# Nanobody edits against an Oxalobacteraceae flagellar synthesis protein

The target is a flagellar synthesis protein from Oxalobacteraceae: MDSHEVLSLYESVADITRQMLDAARVGNWEQLAELESRCSTQVAMIKDGEPSAAMTGVVRERKVKIIRKILEDDRQIRDITEPWMARLTTIMNNASNDRNAAQTNPTS

The starting nanobody, numbered sequentially along its chain, is: QVQLVESGGALVQPGGSLRLSCAASGFTGDPIIMRWYRQAPGKEREWVAGMFAIDGVTSYEDSVKGRFTISRDDARNTVYLQMNSLKPEDTAVYYCNVLSSRNYWGQGTQVTVSS

In silico complex, binder last:
Amino acid sequence: MDSHEVLSLYESVADITRQMLDAARVGNWEQLAELESRCSTQVAMIKDGEPSAAMTGVVRERKVKIIRKILEDDRQIRDITEPWMARLTTIMNNASNDRNAAQTNPTS
Amino acid sequence: QVQLVESGGALVQPGGSLRLSCAASGFTGDPIIMRWYRQAPGKEREWVAGMFAIDGVTSYEDSVKGRFTISRDDARNTVYLQMNSLKPEDTAVYYCNVLSSRNYWGQGTQVTVSS
Repeated sequence: MDSHEVLSLYESVADITRQMLDAARVGNWEQLAELESRCSTQVAMIKDGEPSAAMTGVVRERKVKIIRKILEDDRQIRDITEPWMARLTTIMNNASNDRNAAQTNPTS
Repeated sequence: QVQLVESGGALVQPGGSLRLSCAASGFTGDPIIMRWYRQAPGKEREWVAGMFAIDGVTSYEDSVKGRFTISRDDARNTVYLQMNSLKPEDTAVYYCNVLSSRNYWGQGTQVTVSS
């Protein structure tokens, strides 16, 4: 895979990440989850196709700029979603603990 | 099974330094983004730093820039947070988070900055 193809994959990840941010802002959690799955697929393609030799010069600078956009959008997604996910995790853990406690029976 | 285990939290004086570690195991997919969060008592968990796994590009929350550094050791599957010039405001439980196929969370390590 040449450097233009690799940059195109990074640009695709950046576009998917922006869509994830848009979904998080309107609370479309189902679309967010779908987009996260697509994002994972695209990153796997980069990992499999990117040459092991480091990119240099202008191509590397462009790649770094794209990645910084991804990280900034990811940060904003997590700032929106993390408080909600922490509450949900607590609720699910309490429900699981209650179910486990009720089902745990020391019988002989 | 995926596990993230943080360590290195301690009680330190203001101006001090700590290095947190996050040992990762059980991943079937490659990490995409590695992050540190923190949660002070009575507050919501907040993002501190992030790193893109493939290229190692980093970003930081404004209040920690220049003081904290996220890094990793690929051979050990470990993510680090070097914290310098610590302030009482940095007191929190620090959590490691890794995005791969899903977001995975560690259980946290307590950092207390107090005289």

All structures and binding effects here come from computation, not measurement.

(1) The mutant carrying I32V in CDR1 and V57I in CDR2 is predicted to bind more tightly than the starting template. Val32 keeps target Ser40 and adds Val43, while the longer Ile57 reaches beyond target Val64 and Ile67 to Arg68. Binder Asp55 also gains a hydrogen bond to target Tyr10, and binder Leu99 meets target Glu36. Neither edit can be credited alone, and both enter the template.

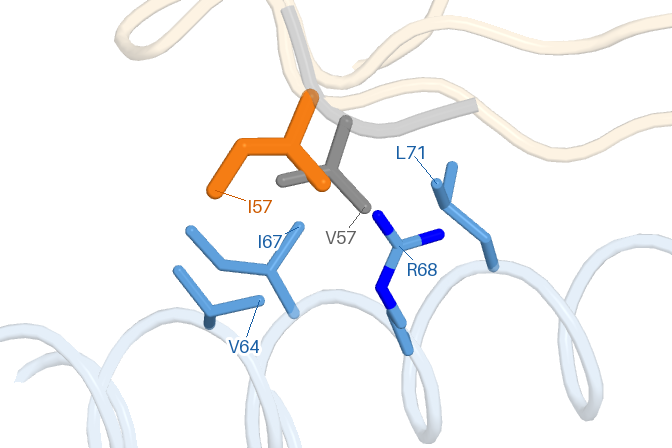
V57I, with the old side chain gray, the new one orange, and target Val64, Ile67, Arg68 and Leu71 blue. Each close-up shows one of several predicted models, with close polar atoms joined by dashes; the discussion ignores those that don't recur across predictions.

(2) With F52D and I54L in CDR2, predicted binding falls sharply. In the template, Phe52 lies against target Tyr10, Val13, Ile67 and Ile70, and Ile54 against target Val43, Ile46 and Lys47. The mutant has no reliable pose, though a carboxylate would plausibly be costly among the phenyl ring's nonpolar neighbors.

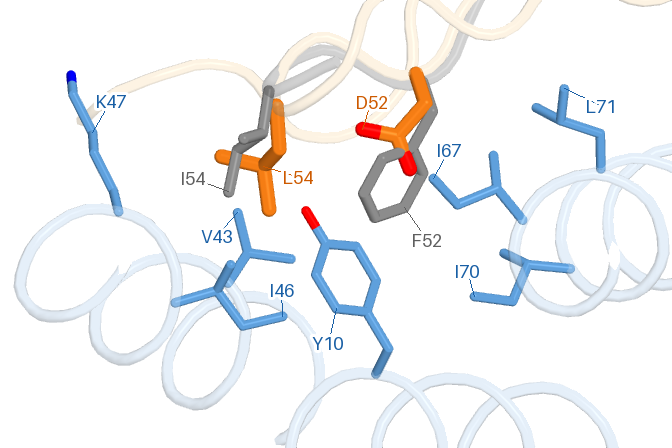
F52D and I54L laid onto the template's pose, with target Tyr10, Ile46, Ile67 and Ile70.

(3) F52A gives a far weaker predicted binder than the template. Alanine removes the ring without adding charge, yet this mutant also cannot be placed with confidence. The target's hydrophobic patch therefore appears to need a bulky partner.

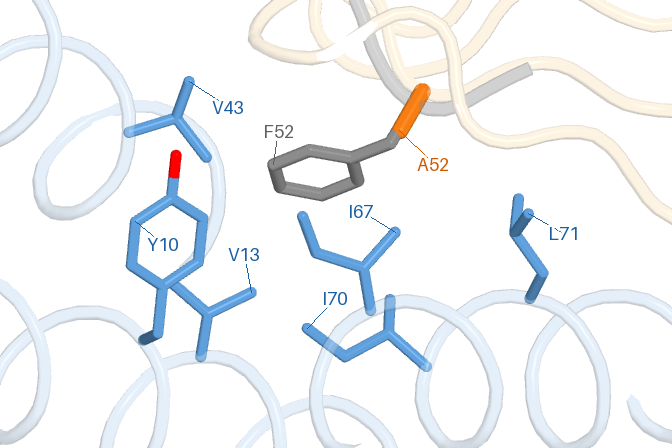
F52A beside target Tyr10, Val13, Ile67 and Ile70.

(4) The modeled complex suggests that I33V in CDR1 with N103Y in CDR3 loosens binding. Val33 retains target Leu71 and Asp74. Where Asn103 only grazes target Glu36 and Arg78, Tyr103 rests on both and hydrogen-bonds to Asp74 and Arg78. These added contacts do not explain the decline, and the template stands.

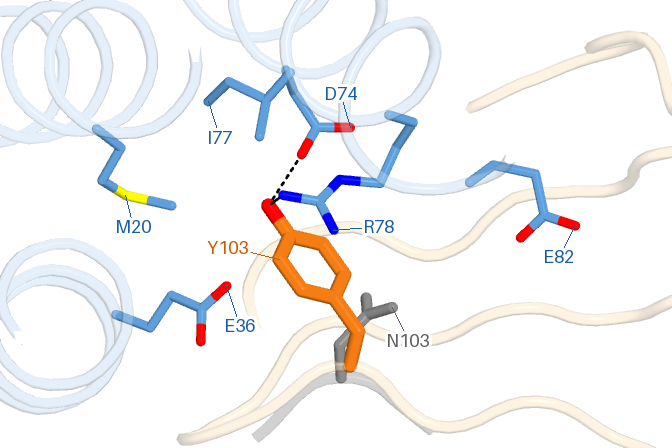
N103Y near target Glu36, Asp74 and Arg78.

(5) Assessed together, D30N in CDR1 and S59W in CDR2 are predicted to fall far short of the template. Asn30 cannot keep the aspartate's salt bridge to target Lys47, and Trp59 puts a large ring where serine meets target Leu71. Crowding is possible, but without a dependable pose the cause is uncertain.

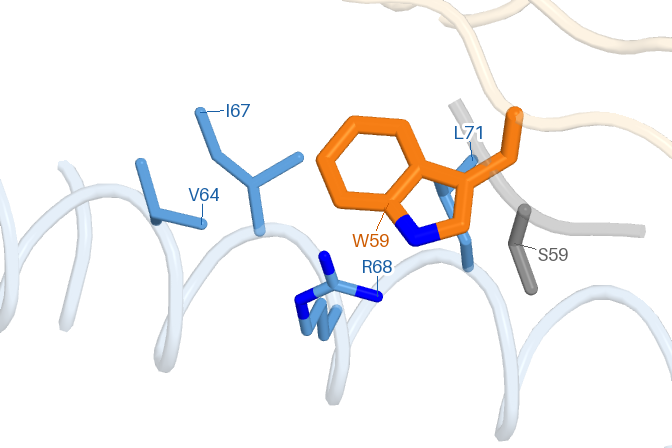
S59W with target Ile67, Arg68 and Leu71.

(6) I54L alone is expected to bind more tightly than the template, and it is carried forward. Leu54 touches the same target residues as isoleucine, Val43, Ile46 and Lys47, so its different branching may simply fit better. This points to F52D as the damaging edit in mutant 2.

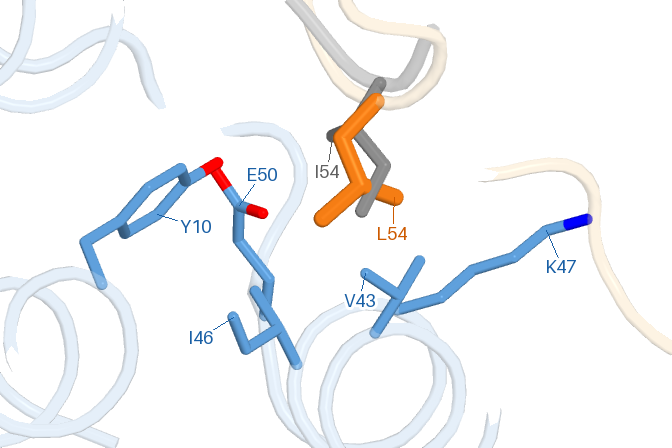
I54L beside target Val43, Ile46 and Lys47.

(7) With S101R in CDR3, predicted binding moves little in either direction. Ser101 skims target Ala33, Glu36, Ser37 and Ser40, and Arg101 skims the last three without forming a salt bridge. The position seems peripheral in this template, and the edit is not kept.

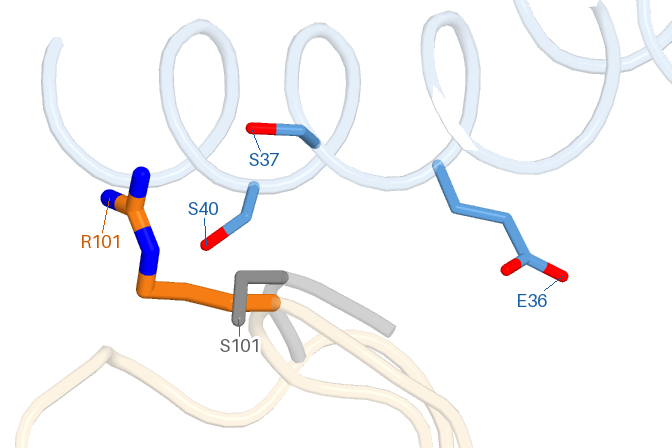
S101R near target Glu36, Ser37 and Ser40.

(8) L99I in CDR3 yields a much looser predicted binder than the template. Leu99 leans on target Glu36, whereas the mutant finds no convincing pose. Branching next to the backbone may disturb the loop, since that contact alone hardly explains so large a loss.

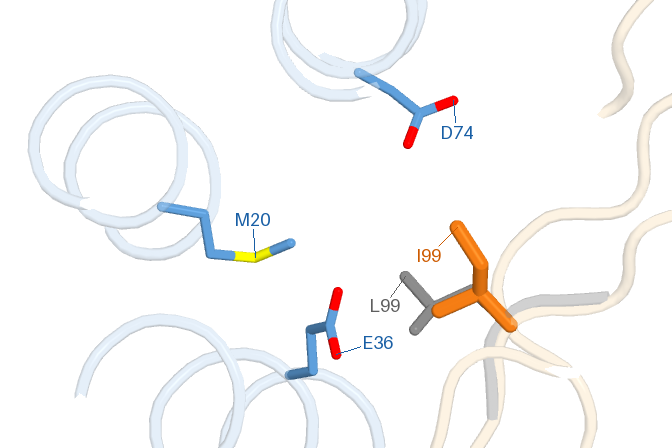
L99I laid onto the template's pose, with target Met20, Glu36 and Asp74.

(9) Modeling suggests that L54R greatly weakens binding. Arg54 forms a salt bridge with target Glu50 but gives up leucine's packing against Val43, Ile46 and Lys47, and binder Phe52 loses target Val13. The ion pair apparently cannot repay the lost nonpolar contact.

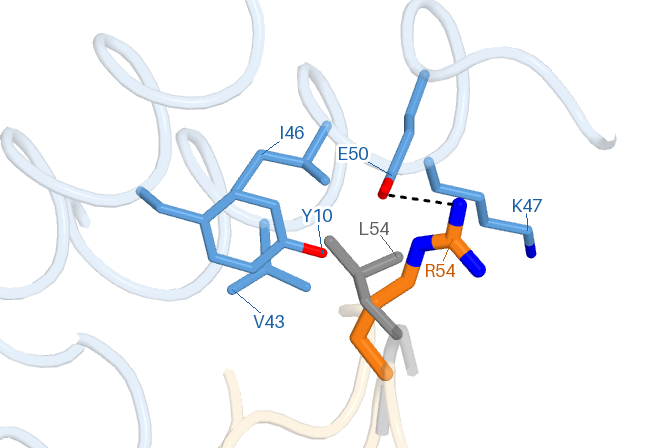
L54R with target Val43, Ile46, Lys47 and Glu50.

(10) Assessed as a pair, D30P and S101R are predicted to outperform the template, and both are retained. Pro30 stays against target Ala44 but loses the aspartate's salt bridge to Lys47 and backbone hydrogen bond to Ser40. Binder Arg101 now hydrogen-bonds to target Ser37. Because S101R alone is neutral, the gain probably comes from proline, perhaps by stiffening CDR1, or from the combination.

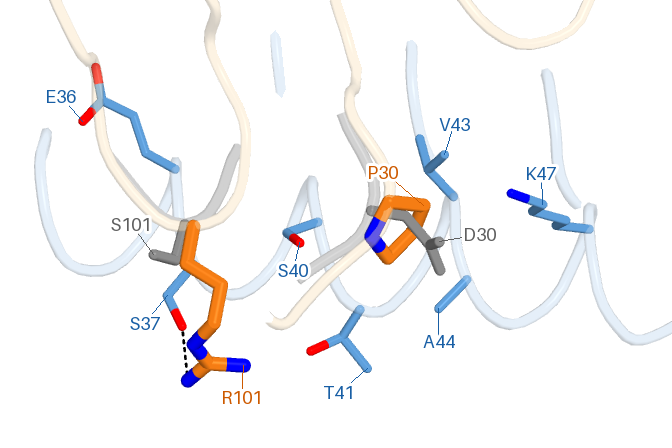
D30P and S101R with target Ser37, Ser40, Ala44 and Lys47.

(11) The mutant with V32H and N103E is predicted to bind more loosely than the template. His32 keeps target Val43 but exchanges Ser40 for Cys39. Glu103 trades a hydrogen bond to target Glu36 for a salt bridge with Arg78, and binder Ile57 loses target Val64. Either edit could be responsible.

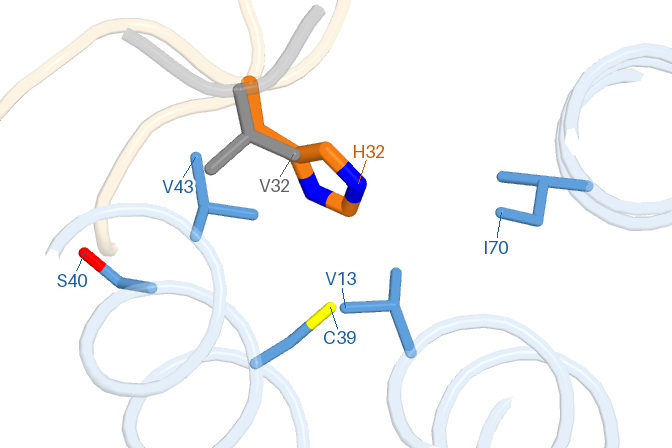
V32H beside target Cys39, Ser40 and Val43.

(12) With I33Y, computed binding drops steeply. Binder Ile33 sits against target Leu71 and Asp74, and the tyrosine mutant has no trustworthy pose. The site may be too confined for an aromatic ring.

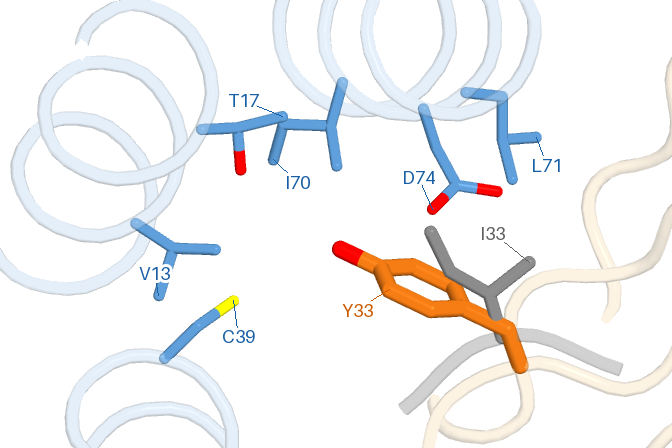
I33Y near target Ile70, Leu71 and Asp74.

(13) L54V with T58V, both in CDR2, gives a weaker predicted binder than the template. The shorter Val54 holds target Ile46 and Lys47 but no longer reaches Val43, while Val58 preserves the backbone hydrogen bond to target Arg68. Lost reach is a plausible cause, although the edits are not separated.

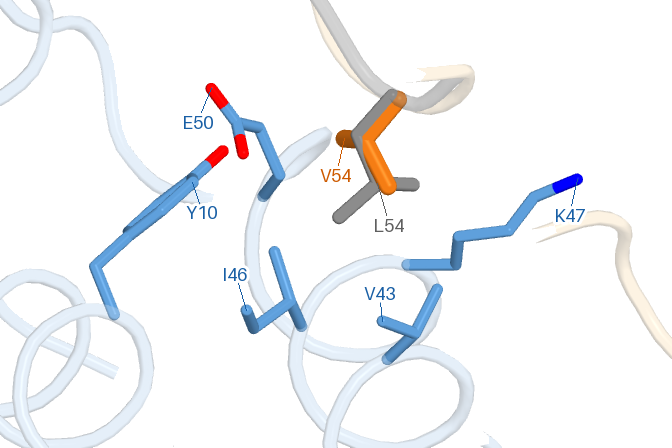
L54V beside target Val43, Ile46 and Lys47.

(14) The modeled complex indicates that D55V with S59E, both in CDR2, loosens binding. Val55 still touches target Ile67 but forfeits the hydrogen bond to Tyr10 and the salt bridge to Lys63. Glu59 keeps target Leu71 and adds a salt bridge to Arg68, which apparently does not compensate.

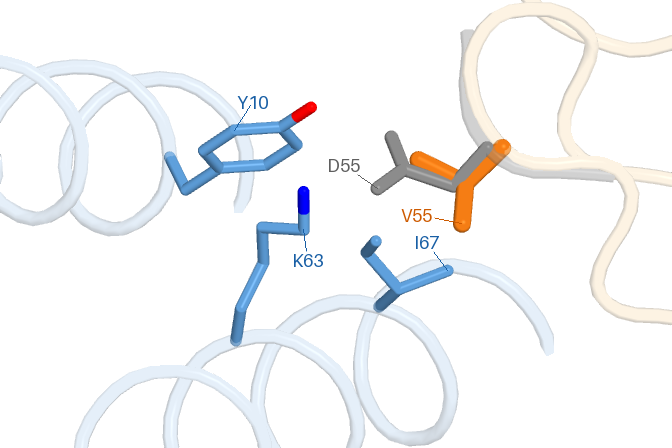
D55V with target Tyr10, Lys63 and Ile67.

(15) Assessed alone, S59T is predicted to perform like the template and is not adopted. Both side chains contact target Leu71, so the extra methyl group seems tolerated without benefit.

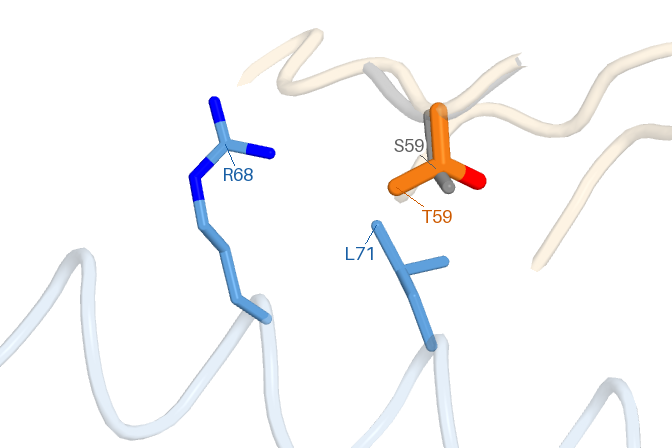
S59T beside target Arg68 and Leu71.

(16) The CDR3 mutant R102W is expected to bind less tightly than the template. Arg102 has no persistent target contact, whereas Trp102 reaches target Ala33, and binder Arg101 settles against target Ser37. Binder Ser59, however, loses target Leu71, possibly reflecting an unfavorable shift of the whole nanobody.

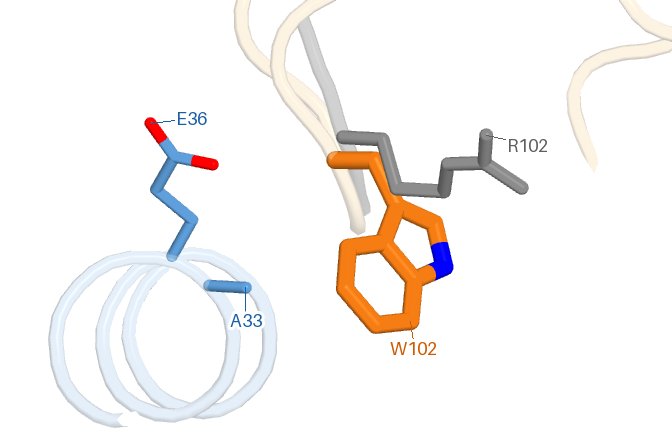
R102W near target Ala33 and Glu36.

(17) With N103D, predicted binding declines. Asp103 replaces the asparagine's hydrogen bond to target Glu36 with a salt bridge to Arg78, as glutamate does in mutant 11. A neutral amide may suit this site better because it can donate a hydrogen bond to Glu36, which a carboxylate repels.

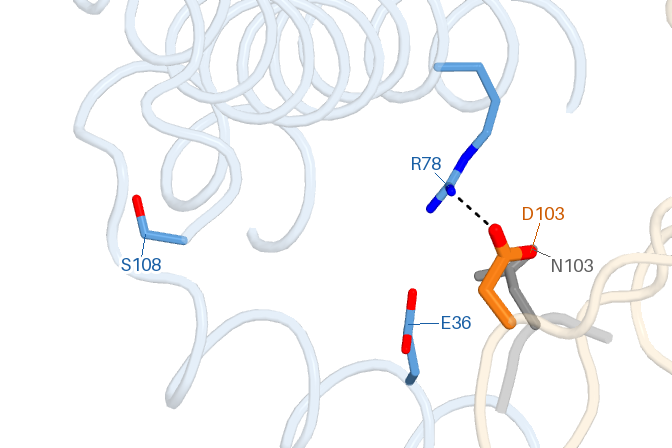
N103D with target Glu36 and Arg78.

The best design carries D30P, I32V, I54L, V57I and S101R, has a confidently modeled interface, and is predicted to bind far better than the start: QVQLVESGGALVQPGGSLRLSCAASGFTGPPVIMRWYRQAPGKEREWVAGMFALDGITSYEDSVKGRFTISRDDARNTVYLQMNSLKPEDTAVYYCNVLSRRNYWGQGTQVTVSS

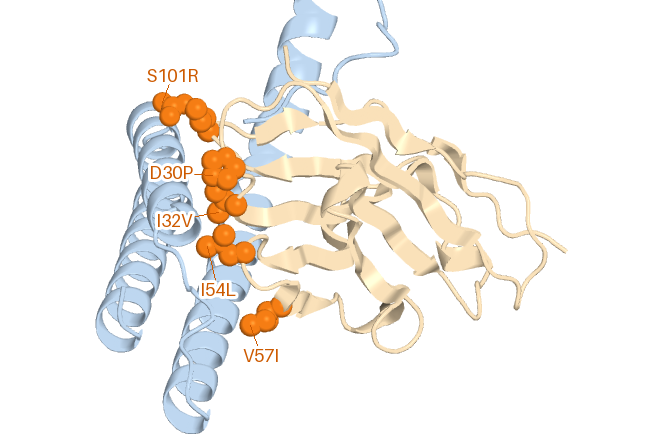
The final complex, with the target pale blue, the binder pale orange and the side chains that differ from the start as orange spheres.

The predictions favor a binder that covers the target's helices with closely fitted nonpolar side chains. In CDR2, this means the ring of Phe52 on target Tyr10, Val13, Ile67 and Ile70, Leu54 on target Val43, Ile46 and Lys47, and Ile57 on target Val64, Ile67 and Arg68. CDR1 contributes the compact Pro30, Val32 and Ile33, and CDR3 does best with leucine at position 99.

Around this core, the favored polar pairings are binder Asp55 with target Tyr10 and Lys63, and neutral binder Asn103 with target Glu36. Binder Arg35 and Arg45 form salt bridges to target Asp74 and Glu82, and framework Tyr37, Trp47 and Trp105 cover target Arg78, Arg75 and Glu82, though no mutant tests their importance.

The predictions disfavor a small or acidic side chain at binder position 52, arginine at 54, tyrosine at 33, isoleucine at 99, tryptophan at 102 and an acid at 103. Paired edits also cast doubt on bulk at 59 and valine at 55. A new salt bridge alone is a poor guide, since every mutant that gains one also loses other contacts and is predicted to bind less well.